The surface that the binder covered on bacterial acireductone dioxygenase was a pocket of largely hydrophobic strand residues, with some charged side chains among them, bordered by helices and loops. The binder was a 65-residue miniprotein of four helices and a short C-terminal tail.

Target sequence: MTHLYLPHTDQEITDFPQIKSFLSGQGVDLDRWEASFPLSETDSQERVLAAYAHKVNPYMKAHGFLTADVINVHPGTPNLDALRAKFLKEHTHSENEVRFFVDGSGVFWFHFEDGQVARLVCTQGDFLSVPKGAKHWFDLAPGYFVKAIRIFTNPEGWVAAYTGSKIEESYEGP

Starting binder sequence: LTPVERRVIELLKKRRFRELVAFARENIDEMKASDNPDAQLIYELLKDHPDADFIADWIRENFPF

Predicted complex (target, then binder):
């Protein structure tokens, strides 16, 4: 289940409208899209994008997004621990980016401008928009399975800019 | 960022993955010593996999996030 945890106040929020309202107040947009199209682990990136093109393509046009790709990480992915270690480092992107979770789950951590940290467990159907410059990191644990469509404003914007703060070392996933 | 790290980032942005693997292999000691998470992951791939095409395909499929 999609849920938000606020370590600084030890609050857990499971009511989706409340999660959405909190994130919106911090500049992060969260929504729900239908993600029931049956996909397999071996489906190509093109097949996954085609399955949701009727939603993704109009969204990209309406908001000026230029490129999309698919991440499909699962327990059999080679070098999974090294990949997790990379994703766990606090970073920003130079443009807005969107993650549409079509299967599996993953944990977004946000380090907001006001100094608050939040842990968001994203699940199938979550549609998350992260603004450029937002400090965050991502944890594959504990499920080690995420299939998501990623949408960017710039083809080169997928490369992270790491902050070097090491703040993520003070926070652990489930 | 070091000059090696800047070149790694440039090749990632341009999605020149086979060239990236070749460059990283030629500079493997600096990749190993780097504090950059992307360089560290590429070093781990070079350590574990001898086939440059495999590494390039892996980066294309798994790195974007």
């Amino acid at each position: 289940m999609t849920h938000l945890y606020l370590p600084h106040t030890d609050q857990e929020i499971t009511d989706f409208p409340q999660i959405k309202s909190f994130l919106s107040g911090q500049g992060v947009d969260l929504d729900r899209w239908e993600a029931s199209f049956p996909l397999s682990e071996t489906d190509s990136q093109e097949r996954v994008l085609a399955a949701y093109a009727h939603k993704v393509n109009p969204y990209m046009k309406a908001h000026g997004f230029l490129t999309a790709d698919v991440i499909n990480v699962h327990p059999g992915t080679p070098n999974l621990d090294a990949l997790r270690a990379k994703f766990l480092k606090e970073h920003t992107h130079s443009e807005n980016e969107v993650r549409f979770f079509v299967d599996g789950s993953g944990v977004f951590w946000f380090h907001f401008e006001d100094g608050q940290v939040a842990r968001l467990v994203c699940t199938q159907g979550d549609f998350l928009s992260v603004p450029k410059g937002a400090k965050h990191w991502f944890d594959l644990a504990p499920g080690y399975f995420v299939k998501a469509i990623r949408i960017f404003t710039n083809p080169e914007g997928w490369v992270a800019a790491y902050t070097g703060s090491k703040i993520e070392e003070s926070y652990e996933g489930p | 960022l070091t000059p090696v790290e800047r070149r790694v980032i440039e090749l990632l942005k341009k999605r020149r993955f086979r060239e990236l693997v070749a460059f990283a292999r030629e500079n493997i000691d600096e990749m190993k010593a780097s504090d950059n998470p992307d360089a560290q992951l590429i070093y781990e791939l070079l350590k574990d996999h001898p086939d440059a095409d495999f590494i390039a395909d892996w980066i294309r499929e798994n790195f974007p996030f």

At the outset, the binder's Phe65 reached into the pocket beside target Ile71, Phe87 and Phe138. Binder helices 1 and 2 leaned on the rim around target Trp158, helix 3 ran past target Asn79, Lys86 and Tyr162, and helix 4 met target Pro78 and Leu83.

All structures and effects described here were computed from models of the interface, not measured. Each mutant was made from, and compared with, the template, meaning the best design up to that point. Mutations always refer to the binder.

## Mutant 1

The predicted effect of Lys13Arg + Pro37Leu + Glu61Leu was negative. Arg13 still rested against target Glu156 and Val159, and Leu37 against target Lys89 and Tyr162. Leu61 gained a backbone hydrogen bond to target Arg150, while binder Glu44 lost contact with target Ala82. These small changes did not clearly explain the decline.

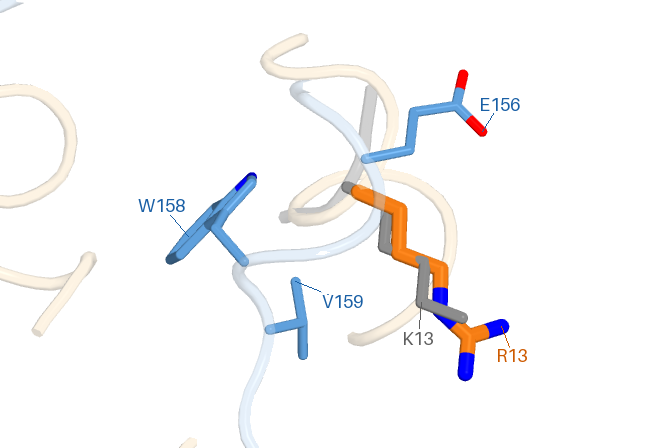
Lys13Arg, with the old side chain in gray, the new one in orange, and target Glu156, Trp158 and Val159 in blue. In every panel, a dashed line is a polar contact in that particular model; the text goes by what most predictions agree on, which may be fewer bonds.

## Mutant 2

Phe17Trp + Pro37Ala + Asp38Asn was predicted to weaken binding greatly. Asp38, on helix 3, had formed a salt bridge with target Lys86 and a hydrogen bond with target Tyr162. Asparagine, similar in size but uncharged, kept neither. Since Trp17 and Ala37 retained the earlier partners of their positions, the missing carboxylate was the likeliest cause.

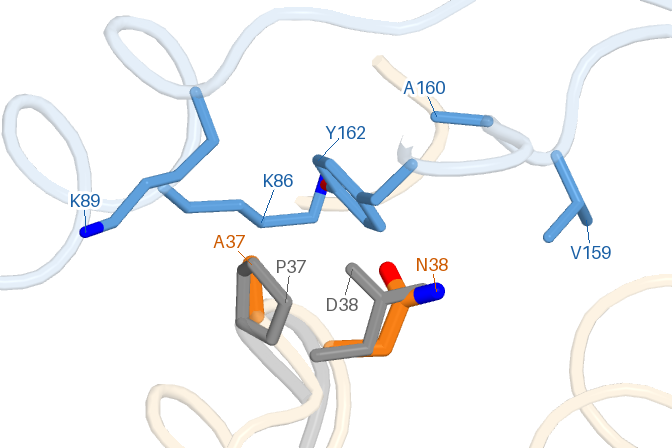
Asp38Asn and Pro37Ala near target Lys86, Lys89 and Tyr162.

## Mutant 3

Phe17Tyr + Glu44Asp + Asn62Leu left the score essentially unchanged, and the template stayed. Tyr17 lay against target Trp158 as phenylalanine had, and Asp44 added a hydrogen bond to target Asn79. On helix 4, Leu62 only grazed target Ile71, Val73 and Leu83, like the asparagine before it, despite being more hydrophobic.

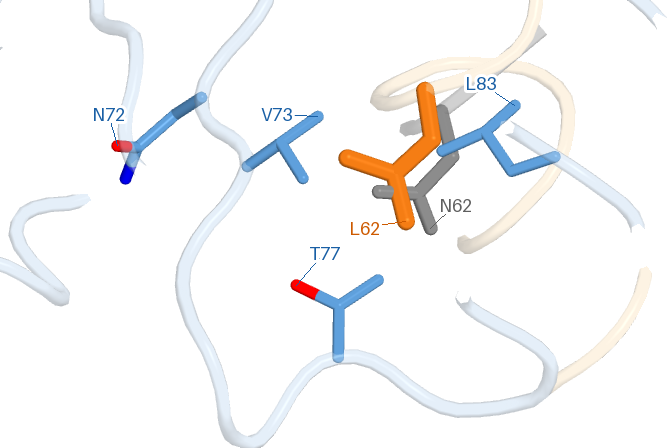
Asn62Leu beside target Asn72, Val73, Thr77 and Leu83.

## Mutant 4

By the score, Asp38Gln + Asp48Glu + Phe65Met was far inferior. Gln38 hydrogen-bonded to the backbone of target Ala160 but gave up the salt bridge to target Lys86. Met65 remained in the pocket without reaching target Arg99, Phe108 or Arg150, as the broader ring had. Either loss could have mattered, whereas Glu48 preserved the hydrogen bond to target Asn79.

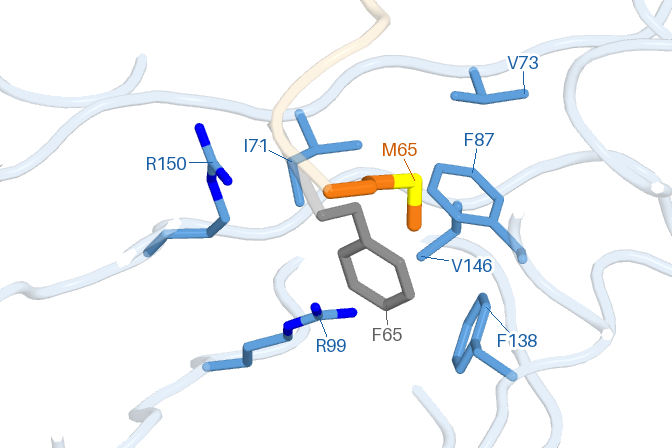
Phe65Met among target Ile71, Phe87, Arg99, Phe138 and Arg150.

## Mutant 5

Asn36Tyr + Asn62Phe + Phe63Met was predicted to strengthen binding and became the template. Phe62 settled against target Ile71, Val73, Thr77 and Leu83, a mostly nonpolar patch that asparagine and leucine had only skimmed. Tyr36, in a loop, made closer contact with target Tyr162, and Met63 kept its neighbors, target Lys86 and Trp158. The new rings plausibly helped by burying more surface, though their contributions could not be separated.

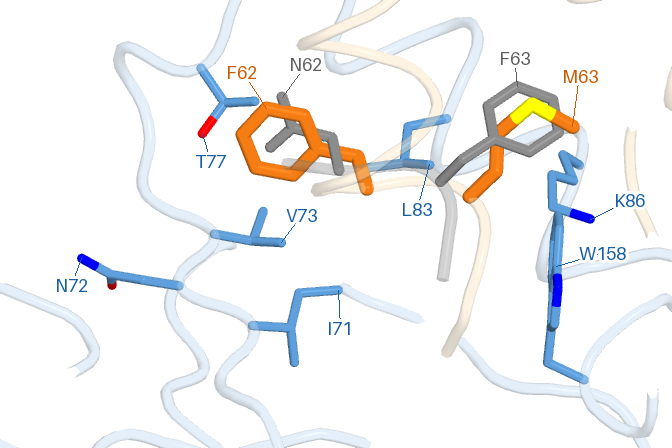
Asn62Phe and Phe63Met with target Ile71, Val73, Leu83, Lys86 and Trp158.

## Mutant 6

His49Phe + Phe62Met + Pro64Leu had a negative predicted effect. Met62 no longer reached target Ile71 and Val73, and Phe49 exchanged a hydrogen bond to target Asn79 for packing against that loop. In the tail, Leu64 touched target Val159 in place of Trp158, which also lost contact with binder Leu12 and Phe17. The cost may have been spread over several sites.

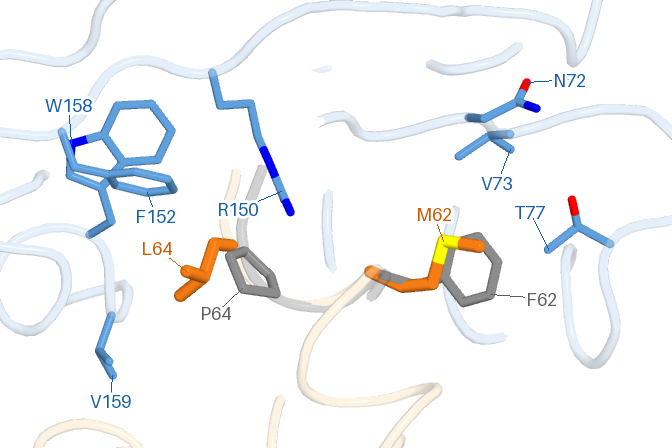
Phe62Met and Pro64Leu with target Val73, Thr77, Arg150, Trp158 and Val159.

## Mutant 7

A large weakening of binding was predicted for Lys13Gly + Asp38Met + Leu41Ile. Met38 lay against target Lys86 and Tyr162 but could supply neither the salt bridge nor the hydrogen bond. Gly13 had no side chain to rest on target Glu156 and Val159, and glycine also tends to destabilize helices. Nearby, binder Leu12 and Phe17 came away from target Trp158. Ile41 kept the contacts of leucine.

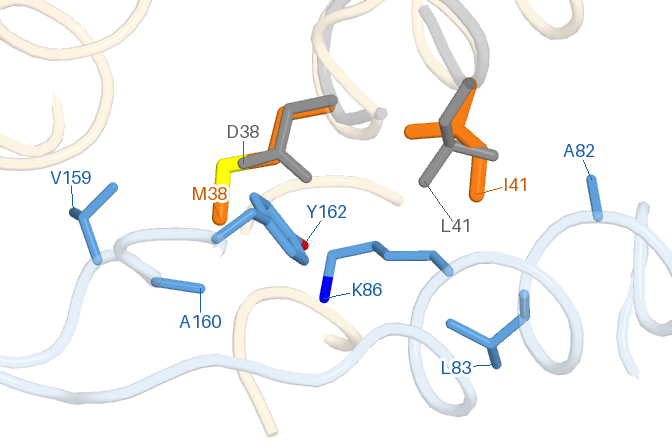
Asp38Met and Leu41Ile near target Ala82, Leu83, Lys86 and Tyr162.

## Mutant 8

Arg15Met + Leu45Asn + His49Phe was inferior by the score. In the template, the loop residue Arg15 donated a hydrogen bond to the backbone of target Pro155, which methionine could only touch. Phe49 again gave up its hydrogen bond to target Asn79, although Asn45 formed one there. The new bond apparently did not make up for the other changes.

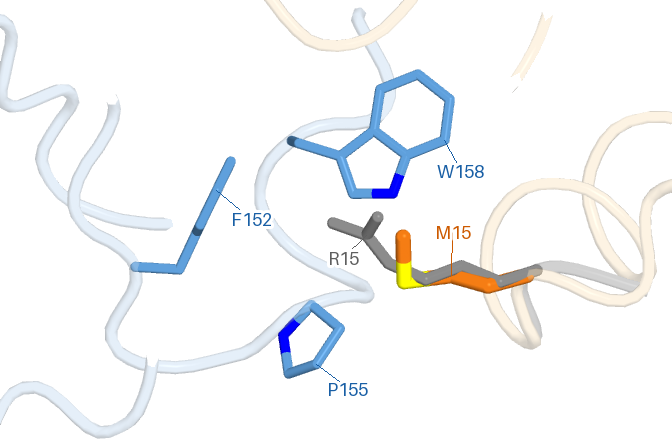
Arg15Met beside target Phe152, Pro155 and Trp158.

## Mutant 9

For Lys13Leu + Arg15Lys + Phe65Trp, the predicted effect was negative. Trp65 fitted into the pocket and made a backbone hydrogen bond to target His93, but lost contact with target Phe101. Lys15 kept the positive charge without the hydrogen bond to target Pro155, and Leu13 retained the partners of lysine. The larger ring was therefore only one possible cause.

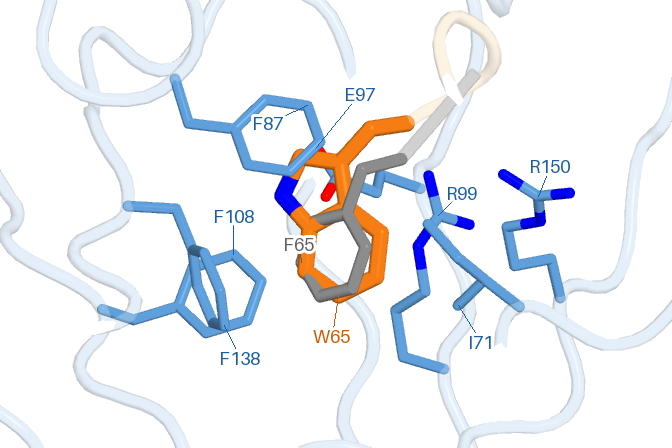
Phe65Trp among target Ile71, Phe87, Arg99, Phe108 and Phe138.

## Mutant 10

Glu61Gln + Pro64Phe was superior by the score and was carried forward as the template. Phe64 spread across target Trp158, Val159 and Ala160, where proline had touched only the tryptophan. Both mutated positions kept their backbone hydrogen bonds to target Arg150. Binder Met63 also gained a backbone hydrogen bond to target Lys86, and binder Phe65 reached target Val146, suggesting that the whole tail sat more snugly.

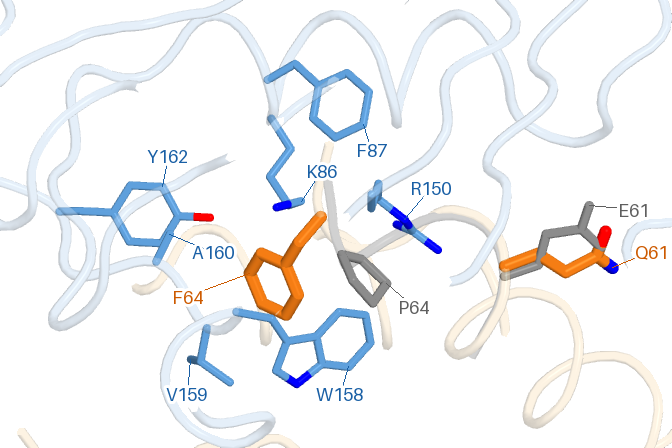
Pro64Phe and Glu61Gln with target Arg150, Trp158, Val159 and Ala160.

## Mutant 11

Lys13Tyr + Phe54Arg + Phe65Leu had a strongly negative predicted effect. The smaller Leu65 fell short of target Phe101, Phe108 and Val146 and lost the backbone hydrogen bond to target Arg99. On helix 4, Arg54 left target Pro78, and binder Trp58 lost its hydrogen bond to that residue. Tyr13 kept the earlier contacts, so an underfilled pocket and a loosened helix 4 were the likelier explanations.

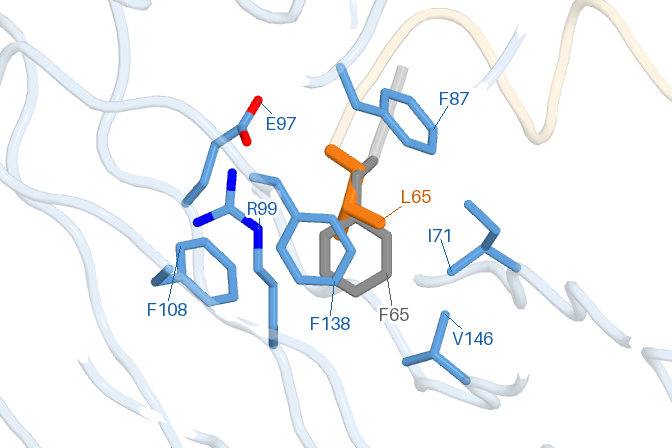
Phe65Leu among target Ile71, Phe87, Phe108, Phe138 and Val146.

## Mutant 12

Leu12Pro + Arg15Tyr + Gln61Leu was predicted to weaken binding sharply. The binder shifted on the target. Tyr15 found a hydrogen bond to target Asp69 and Leu61 met target Ile71 and Val73, but binder Tyr36 and Pro37 pulled away from target Tyr162. Proline, which lacks a backbone amide hydrogen, may have distorted helix 1. New contacts alone were a poor guide to the outcome.

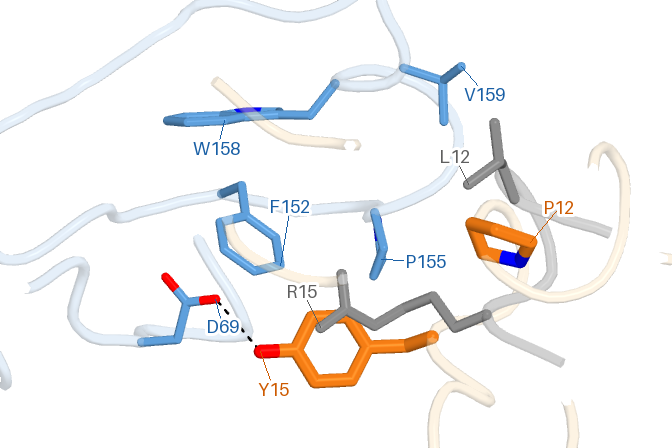
Arg15Tyr and Leu12Pro near target Asp69, Phe152, Pro155 and Trp158.

## Mutant 13

Trp58Phe + Gln61Arg + Phe62Tyr scored about level with the template and was not kept. Phe58 stayed against target Pro78 and Leu83 without the hydrogen bond that tryptophan had donated, which suggested that this bond was dispensable. Tyr62 covered the same patch as phenylalanine. Arg61 still bonded to target Arg150 through its backbone, an interaction open to many side chains.

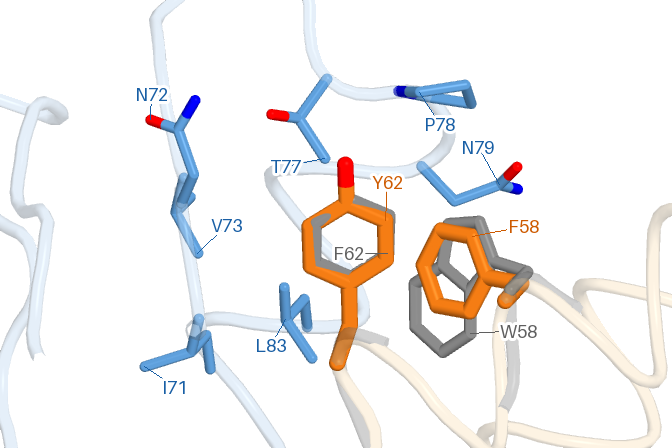
Phe62Tyr and Trp58Phe beside target Val73, Thr77, Pro78 and Leu83.

## Mutant 14

The predicted effect of Gln61Glu + Phe62Tyr was neutral, leaving the template in place. Glu61 lost the backbone hydrogen bond to target Arg150, and Tyr62 held target Val73 and Thr77 but not Leu83. Binder Phe65 added a contact with target Ala148. This end of helix 4 appeared to tolerate modest changes in charge and polarity.

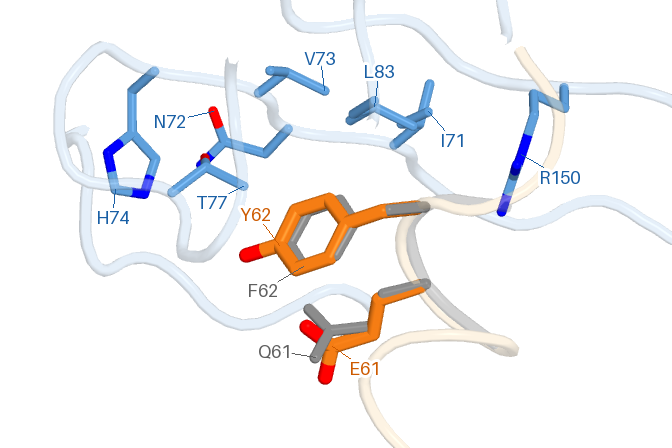
Phe62Tyr and Gln61Glu with target Val73, Thr77, Leu83 and Arg150.

## Mutant 15

Stronger binding was predicted for Leu1Met + Ile9Leu + Trp58Tyr, which became the template. Leu9, on helix 1, reached target Val159, whereas isoleucine had made no lasting contact. Tyr58, with a hydroxyl able to stand in for the indole NH, kept the hydrogen bond to the backbone of target Pro78, and binder Phe62 regained target Ile71. Met1 stayed clear of the interface, so the gain probably came from one or both of the other mutations.

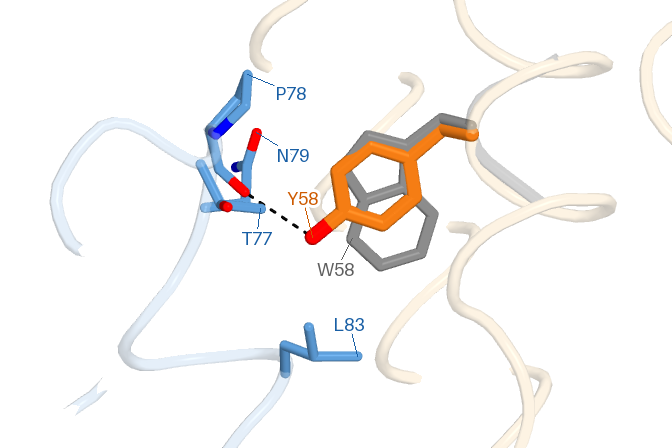
Trp58Tyr beside target Thr77, Pro78, Asn79 and Leu83.

## Mutant 16

Arg15Val + Pro37Asp was far inferior by the score. In the template, Arg15 lay against target Trp158, and Pro37 against target Lys89 and Tyr162. The mutant could not be placed reliably on the target, so its contacts offered no explanation. Shortening one side chain and charging the other may have removed support at separate points on the rim.

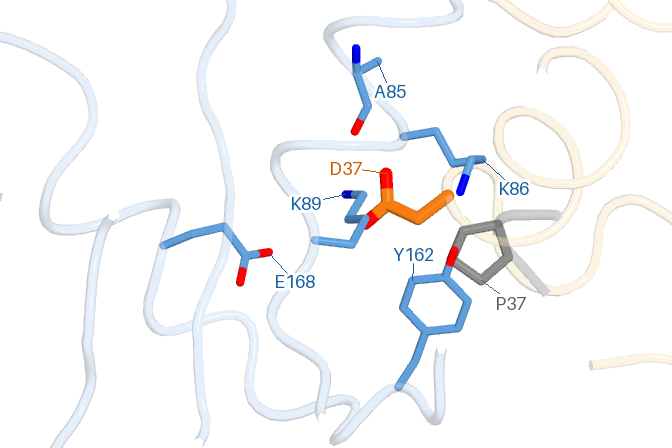
Pro37Asp, with the mutant laid onto the template's pose, near target Lys86, Lys89, Tyr162 and Glu168.

## Mutant 17

Lys13Tyr + Asp38Trp + Met63Gln was predicted to weaken binding. Tyr13 moved to target Ala160 and Ala161 and hydrogen-bonded to the backbone of target Tyr162. Trp38 touched target Lys86 and Tyr162 without the polar bonds of aspartate, and Gln63 kept only its backbone bond to that lysine. Once more, packing at position 38 seemed a poor substitute for charge pairing.

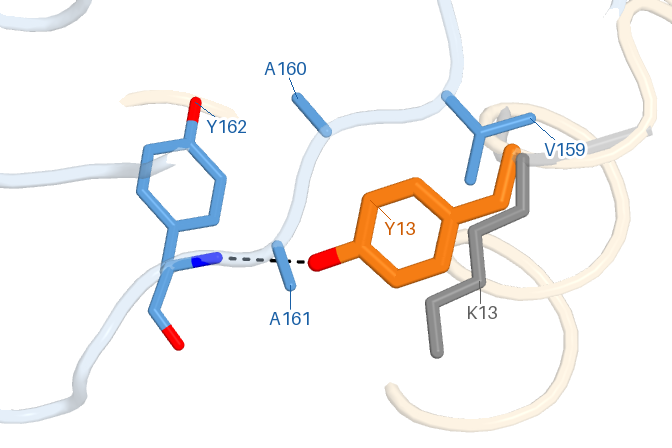
Lys13Tyr, with the template laid onto the new pose, beside target Val159, Ala160, Ala161 and Tyr162.

## Mutant 18

Gln61Arg + Phe62His + Met63Phe made no appreciable difference to the score and was not adopted. His62 kept target Thr77 and Leu83 but lost Ile71 and Val73, while Arg61 lost the backbone bond to target Arg150. Phe63 engaged target Lys86 as methionine had. Met62 in mutant 6 had shed the same contacts as His62, so their loss alone probably did not explain that earlier decline.

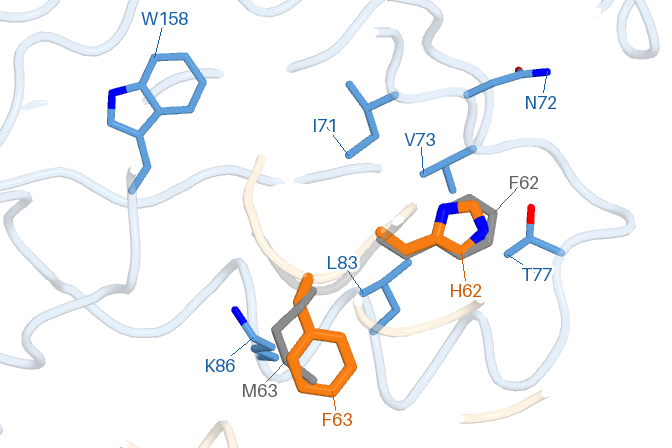
Phe62His and Met63Phe with target Ile71, Val73, Thr77, Leu83 and Lys86.

## The resulting design

The best design was mutant 15, which carried Leu1Met + Ile9Leu + Asn36Tyr + Trp58Tyr + Glu61Gln + Asn62Phe + Phe63Met + Pro64Phe. It was far superior to the start by the score, and its interface was predicted with confidence.

Final binder sequence: MTPVERRVLELLKKRRFRELVAFARENIDEMKASDYPDAQLIYELLKDHPDADFIADYIRQFMFF

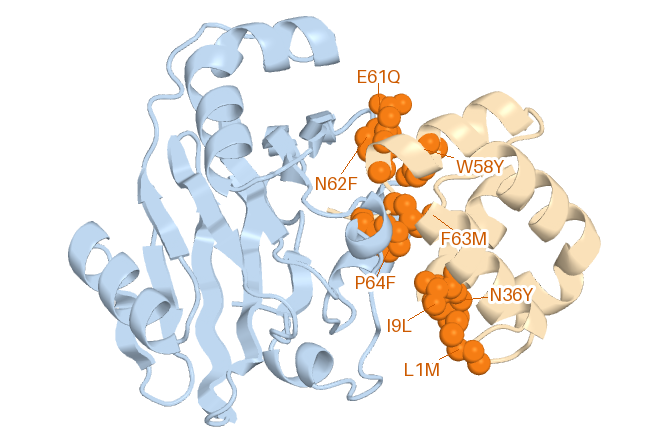
The final complex, with the target in pale blue, the binder in pale orange, and side chains that differ from the start as orange spheres.

## What the target favored

The predictions favored a binder that filled the pocket and covered its edges with aromatic rings. Phenylalanine was preferred at binder position 65, among target Ile71, Phe87, Phe101, Phe108 and Phe138. Improved designs placed Phe64 along target Trp158 to Ala160, Tyr36 on target Tyr162, Leu9 on target Val159, and Phe62 on the patch around target Val73, where tyrosine and histidine were also tolerated. Binder position 58 accepted several aromatic residues against target Pro78, position 63 took methionine or phenylalanine, and position 61 took glutamine, glutamate or arginine.

The clearest polar preference was for binder Asp38, paired with target Lys86 and Tyr162. Every mutant that replaced it scored lower, as did all those that replaced binder Lys13, Arg15, Pro37, His49 or Phe65, although these mutations always came with others. The predictions thus favored keeping those residues, and avoiding an uncharged side chain at 38, a smaller aliphatic one at 65, and glycine or proline within helix 1.